# A nanobody interface on acyl-CoA-binding protein

The surface that this nanobody covers on acyl-CoA-binding protein is built from neighbouring helices and an adjoining loop. It mixes aliphatic and aromatic side chains with several lysines, so a binder meets both nonpolar patches and positive charge. Structures and outcomes alike come from computation here, and nothing is measured in an assay.

Target sequence: MSDLKTQFDEAVNYIQTAEGDFKPSNELKLEFYALYKQATEGDVSGKKPGMLDVVGRAKYNAWEEKKGMSSEDAMQKYIDKLESLKQG

Starting nanobody: QVQLQESGGGLVQPGGSLRLSCAASGLTFSDYYASWYRQAPGKERELVATTDPGGSSTQYADSVKGRFTISRDNAKNTVSLQMNSLKPEDTAVYYCNLNDYRNPSDSGYWGQGTQVTVSS

The two are predicted to dock like this:
């Protein structure tokens, strides 16, 4: 069985290097971001960005929605989401 | 390697104009929201202007509306800030920022900054 952390790191590298034909929607990008932050940093923290910072606020809100999810569950959901997109 | 390089800062008298430019490399520039921030000594960095990836939607801090214009050229990977009717309170280091929804940094990529000084 592959190490969960190794699989997660590989999935993150794939998403963050944004290769060629992979063009997720903004909502999907936010889902990957939120799962990444929950997996690596835990529950949402820091000051909520101001209203003009559209991307920053969306990131904060998406991360906040994952509050309470374990690191391992977030890693698994990240991996599963990527695999679902490769098959679709 | 992501690199952002600001230029165009300098010393200008009140009422004058400057045009800042930010050149980006190492990324797909057209995927990113582009923004200008500024930070005066002893103050927190504040967002001044922002534009969406297509350049069709722009927003400004109230303190600069009507005087500053953000624009981008996706063919040249640049974002610019035209600053007119400059005031002493516009004195700050101005930073270029690019952010995308999937970027793991909460605030995205930053340039090193360019100084704008408005003084008689």
């Amino acid at each position: 069985m592959s190490d969960l952390k190794t699989q997660f790191d590989e999935a993150v590298n794939y998403i963050q290097t944004a290769e060629g034909d992979f063009k997720p929607s903004n909502e999907l990008k936010l889902e990957f971001y939120a799962l990444y932050k929950q997996a690596t940093e835990g529950d949402v923290s820091g000051k909520k960005p101001g209203m003009l910072d559209v991307v920053g606020r969306a990131k904060y809100n998406a991360w906040e929605e994952k509050k309470g999810m374990s690191s391992e569950d977030a890693m698994q959901k990240y991996i599963d989401k990527l695999e679902s997109l490769k098959q679709g | 390697q992501v690199q952002l390089q600001e230029s165009g800062g300098g010393l200008v008298q009140p009422g004058g104009s400057l045009r800042l430019s930010c050149a980006a490399s190492g990324l797909t520039f057209s995927d990113y929201y582009a923004s200008w921030y500024r930070q005066a000594p002893g103050k927190e960095r504040e967002l001044v202007a922002t534009t969406d990836p297509g350049g069709s939607s722009t927003q400004y801090a109230d303190s600069v509306k009507g005087r500053f214009t953000i624009s981008r050229d996706n063919a040249k990977n640049t974002v610019s800030l035209q600053m007119n009717s400059l005031k002493p309170e516009d004195t700050a280091v101005y930073y270029c920022n690019l952010n995308d929804y999937r970027n793991p940094s909460d605030s995205g990529y930053w340039g090193q900054g360019t100084q704008v000084t408005v003084s008689s």

Residues are numbered sequentially along each chain, without an antibody numbering scheme. In the starting design, CDR3 makes most of the contacts, while CDR1, CDR2 and the framework meet the target's stretch from Leu52 to Val55. Every edit is in the nanobody, and each mutant is built on the best design so far and compared with it.

## CDR3 beside the target's Lys59

The edit N103R replaces an asparagine whose backbone forms a hydrogen bond with the target's Lys59. The mutant ranks about the same, and the starting design stays. Arginine keeps the bond, and a close approach between the like charges of nanobody Arg102 and target Lys29 disappears. A contact made through the main chain plausibly leaves some freedom in the side chain.

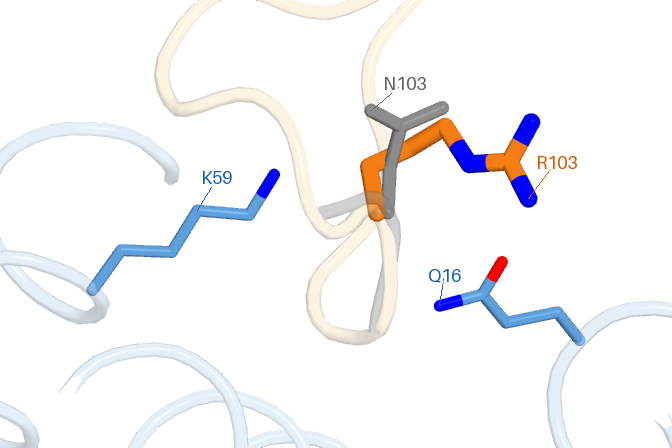
N103R near the target's Gln16 and Lys59, with the old side chain in gray, the new one in orange and target residues in blue. In every panel, a dashed line is a polar contact in that particular model; the text counts only contacts that most of the models share.

D106A removes an aspartate that hydrogen-bonds to the target's Tyr33 and forms a salt bridge with its Lys37. The result is a predicted gain, and this mutant becomes the best design so far. Alanine only grazes the target's Tyr33, Gly56 and Lys59. The nanobody also loses the salt bridge from Asp100 to target Lys29 and the hydrogen bond from Arg102 to the backbone of target Ile15. The contacts do not explain the gain, although stripping water from a carboxylate may cost more here than its partners repay.

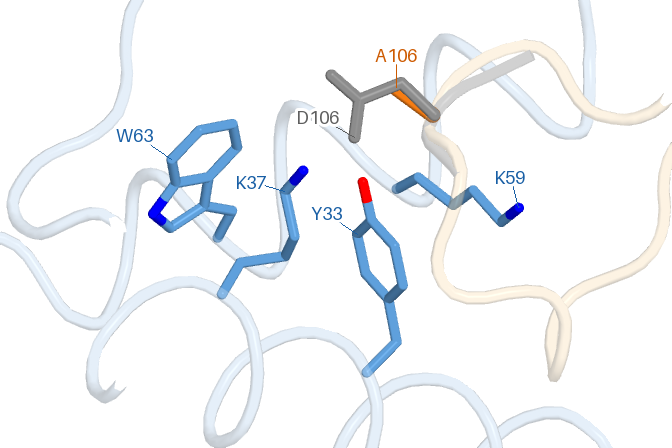
D106A with the target's Tyr33, Lys37, Lys59 and Trp63.

S105Q lengthens a serine that also binds the target's Lys59 through its backbone. Computed binding goes down, and the edit is dropped. Glutamine retains that bond, and the salt bridge between nanobody Asp100 and target Lys29 returns. Since the contacts show no obvious defect, the cause may lie in how a larger residue affects the shape of CDR3.

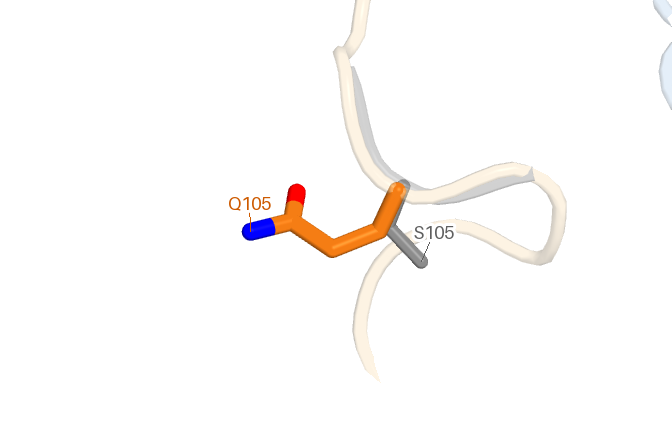
S105Q, with no target residue close enough to be drawn.

## CDR3 around the target's Val55

N99H alters an asparagine that lies against the target's Val55 and hydrogen-bonds to its Lys59. This mutant ranks far worse and is set aside. The nanobody cannot be placed on the target with confidence, so there are no new contacts to read. A small amide probably fits this site in a way that the bulkier imidazole ring cannot.

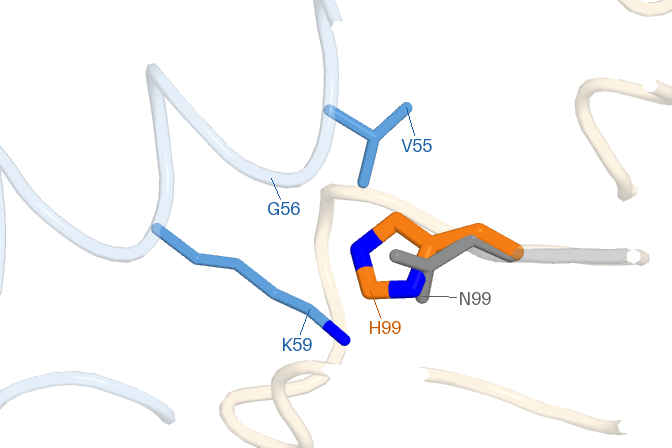
N99H laid onto the earlier pose, with the target's Val55, Gly56 and Lys59.

S105T adds a methyl group to the serine whose backbone meets the target's Lys59. The edit is predicted to be harmful, and serine stays. The backbone bond survives and the Asp100 salt bridge to target Lys29 reappears, but nanobody Gln59 loses its packing with target Leu52, as does nanobody Tyr101 with target Ala58. Together with the glutamine result, this suggests that extra bulk at position 105 disturbs how the loop sits.

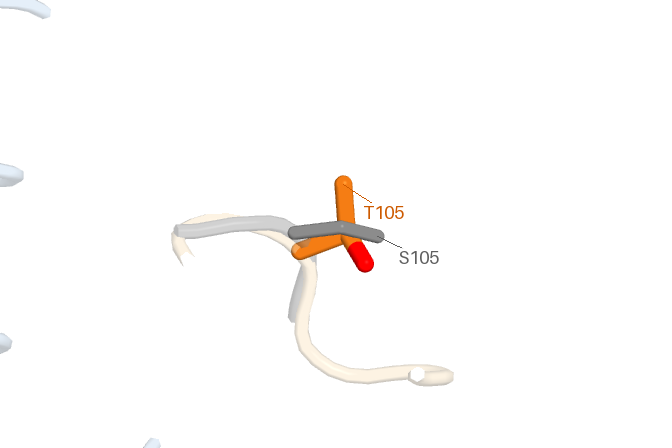
S105T, shown without target residues because none lies close enough.

Y101Q exchanges a tyrosine that nestles among the target's Asn26, Lys29, Leu30, Val55 and Ala58. A large predicted loss follows, and the tyrosine is retained. No reliable arrangement of the complex emerges. An aromatic ring offers a broad, rigid face to the nonpolar parts of these residues, which a flexible, polar glutamine is unlikely to reproduce.

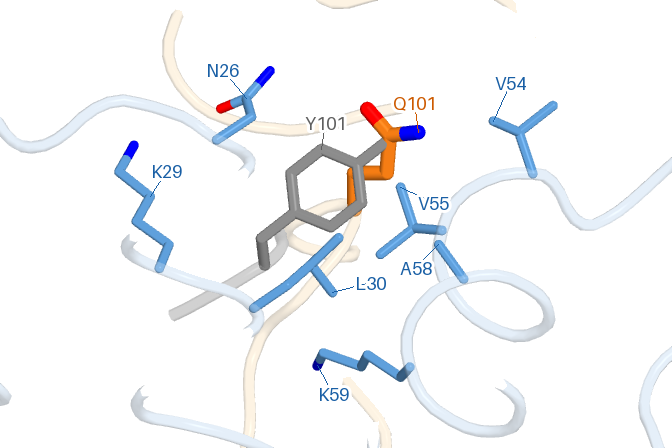
Y101Q laid onto the earlier pose, with target residues including Asn26, Lys29, Leu30, Val55 and Ala58.

## The side of the target's Gln16

P104L replaces a proline resting on the target's Gln16 and Tyr36. The edit is predicted to stabilize the complex and joins D106A in the best design so far. Leucine touches the same residues. Its branched side chain may fill the space between them more fully, though releasing the backbone from the proline ring could also contribute.

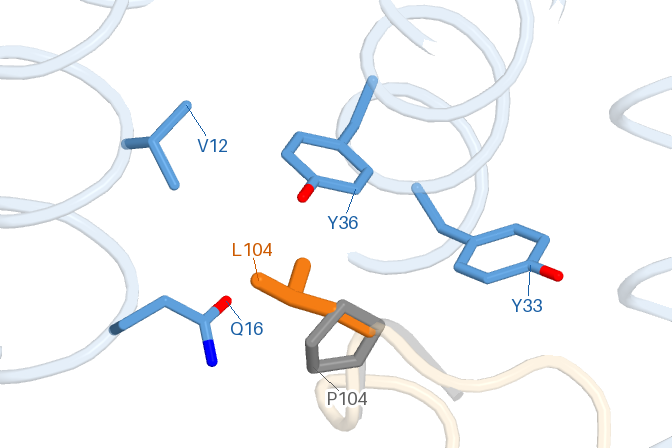
P104L with the target's Val12, Gln16, Tyr33 and Tyr36.

L104M swaps that leucine, which packs against the target's Gln16 and Tyr36, for an unbranched hydrophobic residue. Computed binding falls sharply, so leucine remains. Methionine keeps these contacts and reaches the target's Val12, while nanobody Arg102 gains a backbone hydrogen bond to target Gln16 and packing against Lys29. The added contacts give no explanation for the loss. Since both proline and leucine fare better, a compact shape may matter more than reach.

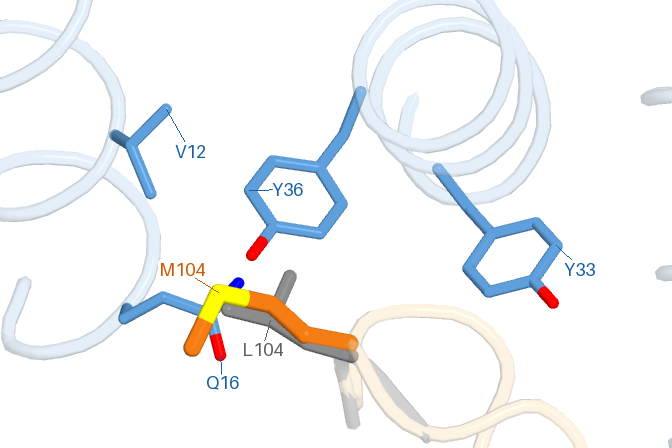
L104M with the target's Val12, Gln16, Tyr33 and Tyr36.

R102M removes the charge from an arginine that now leans on the target's Gln16 and hydrogen-bonds to the backbone of its Ala18. The edit is predicted to be harmless but brings no clear gain, and it is not carried forward. Methionine lies against the target's Ile15, Pro24 and Lys29, with a backbone hydrogen bond to Gln16. One set of contacts apparently compensates for the other, suggesting that positive charge is dispensable here.

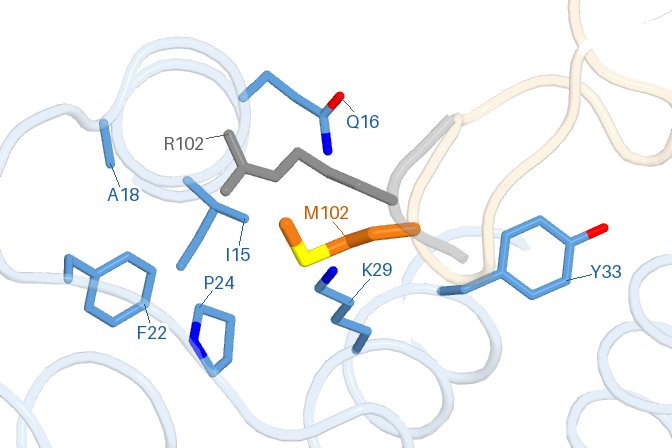
R102M with target residues including Ile15, Gln16, Ala18, Pro24 and Lys29.

## CDR3 between the target's Lys29 and Lys59

S105D + A106D changes the serine whose backbone binds the target's Lys59 and the alanine that skims its Tyr33, Gly56 and Lys59. The mutant ranks much worse, and neither edit is kept. Asp105 preserves the backbone bond, and Asp106 again pairs with the target's Tyr33 and Lys37. Nanobody Asp100 regains its salt bridge to target Lys29, and the backbone of Arg102 bonds to target Gln16. Both edits may contribute, since the earlier mutants disfavor larger residues at 105 and aspartate at 106, but their shares cannot be separated.

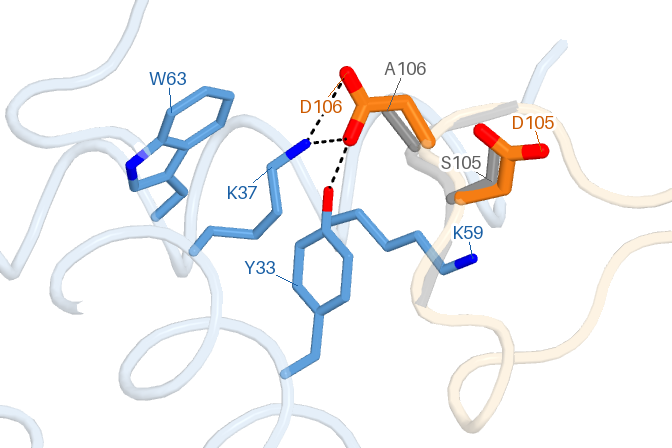
S105D + A106D with the target's Tyr33, Lys37, Lys59 and Trp63.

Y101E + R102H replaces the tyrosine lodged beside the target's Leu30 and Val55 and the arginine that contacts its Gln16 and Ala18. The predicted loss is large, and the pair is discarded. The binding geometry is too uncertain to interpret. Losing the ring is a plausible cause, given the result for Y101Q, but the effect of histidine at 102 remains unknown.

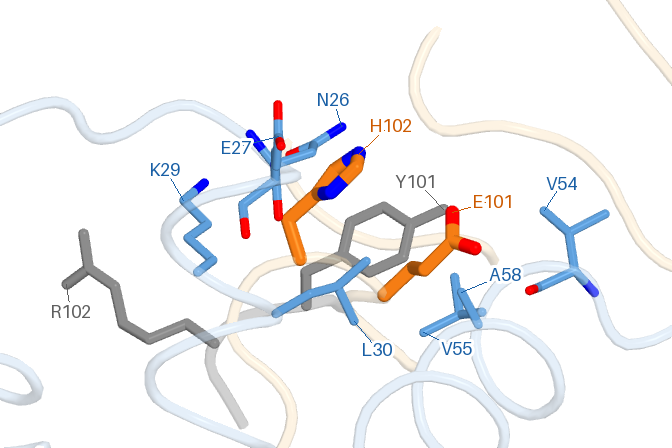
Y101E + R102H laid onto the earlier pose, with target residues including Asn26, Glu27, Lys29, Leu30 and Val55.

N99K + N103I edits two asparagines. The first touches the target's Val55 and hydrogen-bonds to its Lys59, and the second binds that lysine through its backbone. Together the edits are predicted to destabilize the complex severely, and both asparagines stay. No dependable pose is found. Lysine at 99 would bring added length and a like charge next to the target's Lys59, although isoleucine at 103 may share responsibility.

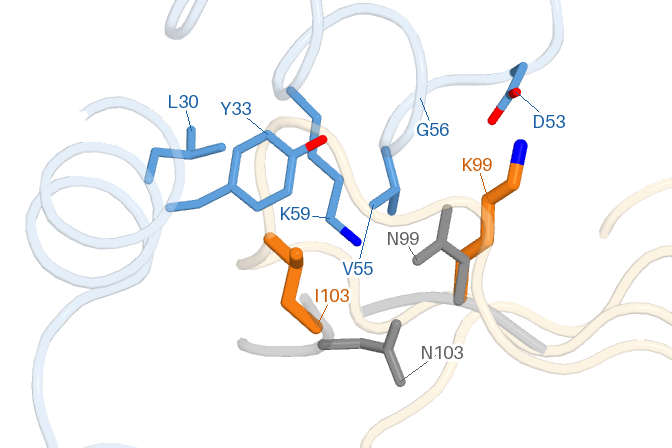
N99K + N103I laid onto the earlier pose, with target residues including Tyr33, Val55, Gly56 and Lys59.

D100P replaces an aspartate whose contact in the best design so far is a backbone hydrogen bond to the target's Lys59. Computed binding drops steeply, and the edit is abandoned. The position of the nanobody becomes uncertain. Proline restricts backbone angles and lacks an amide hydrogen, so it may distort the segment between nanobody Asn99 and Tyr101. Loss of the aspartate side chain could matter too.

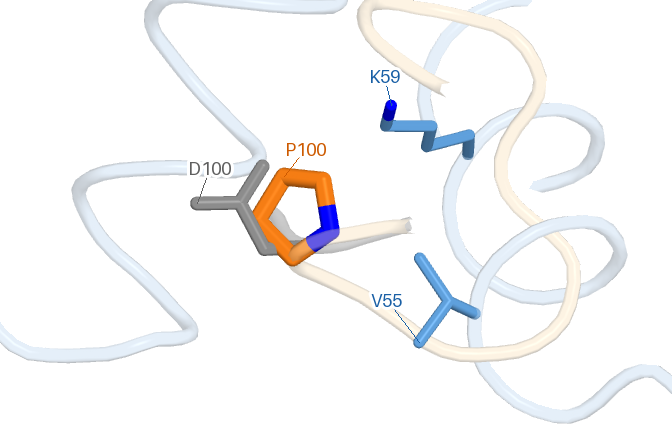
D100P laid onto the earlier pose, with the target's Val55 and Lys59.

## The target's Pro49 to Tyr60 stretch

Y33E + Y101L replaces two nanobody tyrosines: Tyr33 in CDR1, which covers the target's Val54 and Val55, and Tyr101, which contacts Val55 and nearby residues such as Leu30. The mutant ranks far lower and is not pursued. It yields no trustworthy pose. Glutamate is a poor chemical match for valines, and leucine lacks the flat face of tyrosine, so either edit could account for the loss.

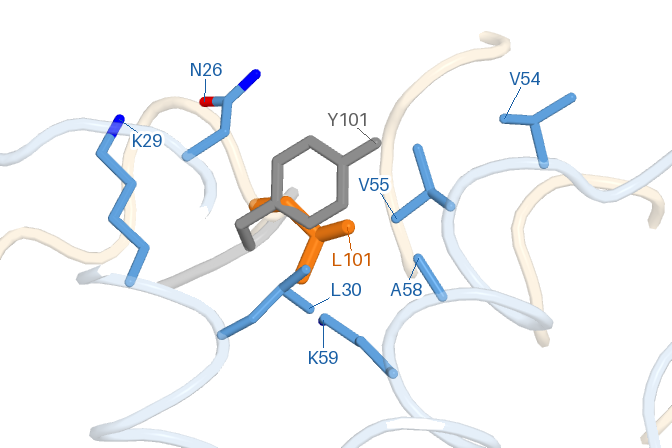
Y101L from the Y33E + Y101L mutant, with target residues including Lys29, Leu30, Val54 and Val55.

Q59V + D100Q alters a CDR2 glutamine that now only brushes the target's Leu52, along with the aspartate whose backbone binds the target's Lys59. This is a large predicted loss, leaving the best design so far unchanged. The modelled placement is again unreliable. Glutamine could in principle make the same backbone bond, so aspartate may also help shape the loop or complement the nearby lysines. An effect of the valine cannot be excluded.

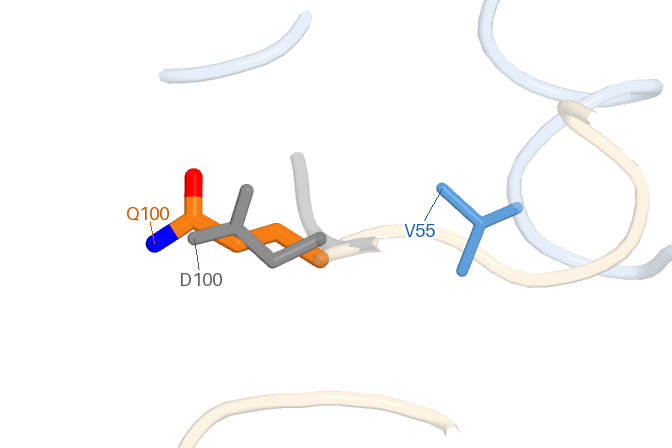
D100Q from the Q59V + D100Q mutant, laid onto the earlier pose beside the target's Val55.

T50M lengthens a CDR2 threonine that makes slight contact with the target's Leu52. The edit is predicted to be strongly harmful, and threonine is kept. The complex has no well-defined arrangement. Methionine may crowd the target's loop or disturb neighbouring nanobody side chains, so a light contact need not mean that there is room to fill.

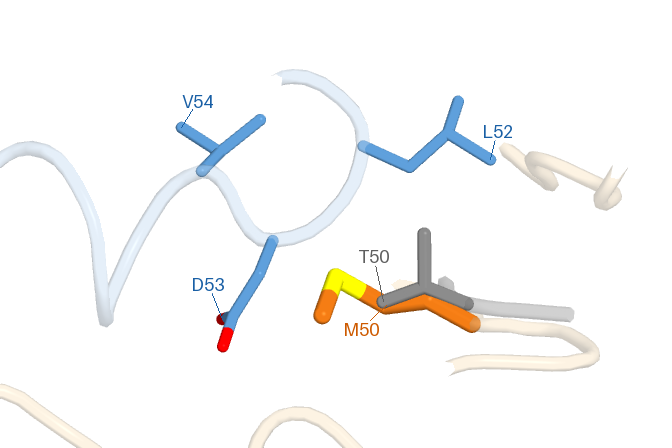
T50M with the target's Leu52, Asp53 and Val54.

R102N + A106L shortens the arginine that contacts the target's Gln16 and Ala18 and enlarges the alanine lying lightly against its Tyr33, Gly56 and Lys59. The mutant ranks better, and both edits are carried forward. Asn102 hydrogen-bonds to the target's Gln16 through both backbone and side chain, while Leu106 packs against the target's Pro49, Gly56, Lys59 and Tyr60. Leucine plausibly covers nonpolar surface beyond the reach of alanine, without the charge of aspartate. Neither edit is tested alone, so the credit belongs to the pair.

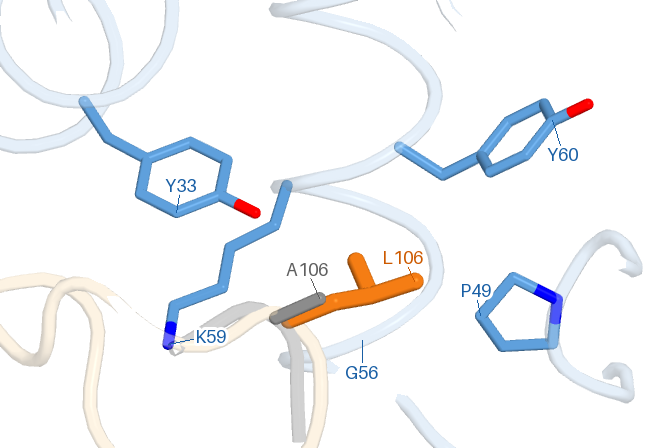
A106L from the R102N + A106L mutant, with the target's Pro49, Tyr33, Gly56, Lys59 and Tyr60.

## What the target asks of a binder

The best design overall carries R102N + P104L + D106L relative to the start. It ranks far better than the starting nanobody, and its interface is predicted with confidence.

Final nanobody: QVQLQESGGGLVQPGGSLRLSCAASGLTFSDYYASWYRQAPGKERELVATTDPGGSSTQYADSVKGRFTISRDNAKNTVSLQMNSLKPEDTAVYYCNLNDYNNLSLSGYWGQGTQVTVSS

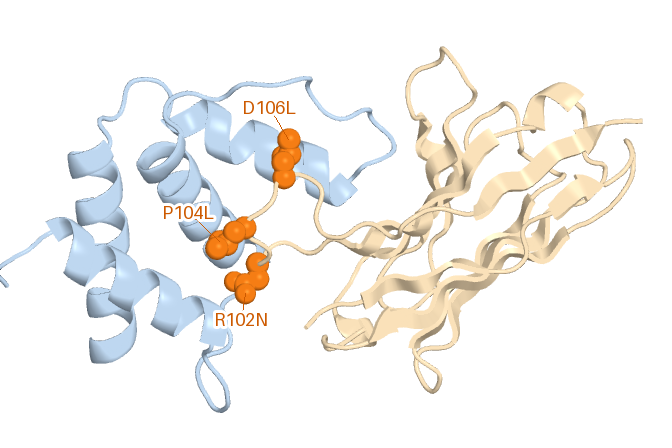
The final complex, with the target in pale blue, the nanobody in pale orange and the side chains that differ from the start as orange spheres.

The predictions favor a CDR3 that gathers hydrogen bonds around the target's Lys59, from Asn99 and the backbones of residues 100, 103 and 105, and surrounds them with close packing. They favor a small amide at nanobody position 99, tyrosine at 101 against the target's Leu30 and Val55, and serine at 105. Aspartate is the safest choice at 100. Leucine is preferred at 104, against the target's Gln16 and Tyr36, and the best design pairs another leucine at 106, near the target's Pro49 and Tyr60, with asparagine at 102. There is some latitude at 102, which accepts arginine or methionine, and at 103, which accepts arginine.

Outside CDR3, nanobody Tyr33 covers the target's Val54 and Val55, and nanobody Leu47 rests on target Leu52 and Asp53. The framework's Tyr37 hydrogen-bonds to that Asp53, and its Glu44 forms a salt bridge with target Lys47, though none of these residues is tested alone.

The predictions argue against larger residues at nanobody positions 50, 99 and 105, proline at 100, loss of the ring at 101, methionine at 104 and aspartate at 106. Although this surface is rich in lysines, the predictions favor well-fitted neutral side chains over salt bridges from CDR3 to the target's Lys29 and Lys37.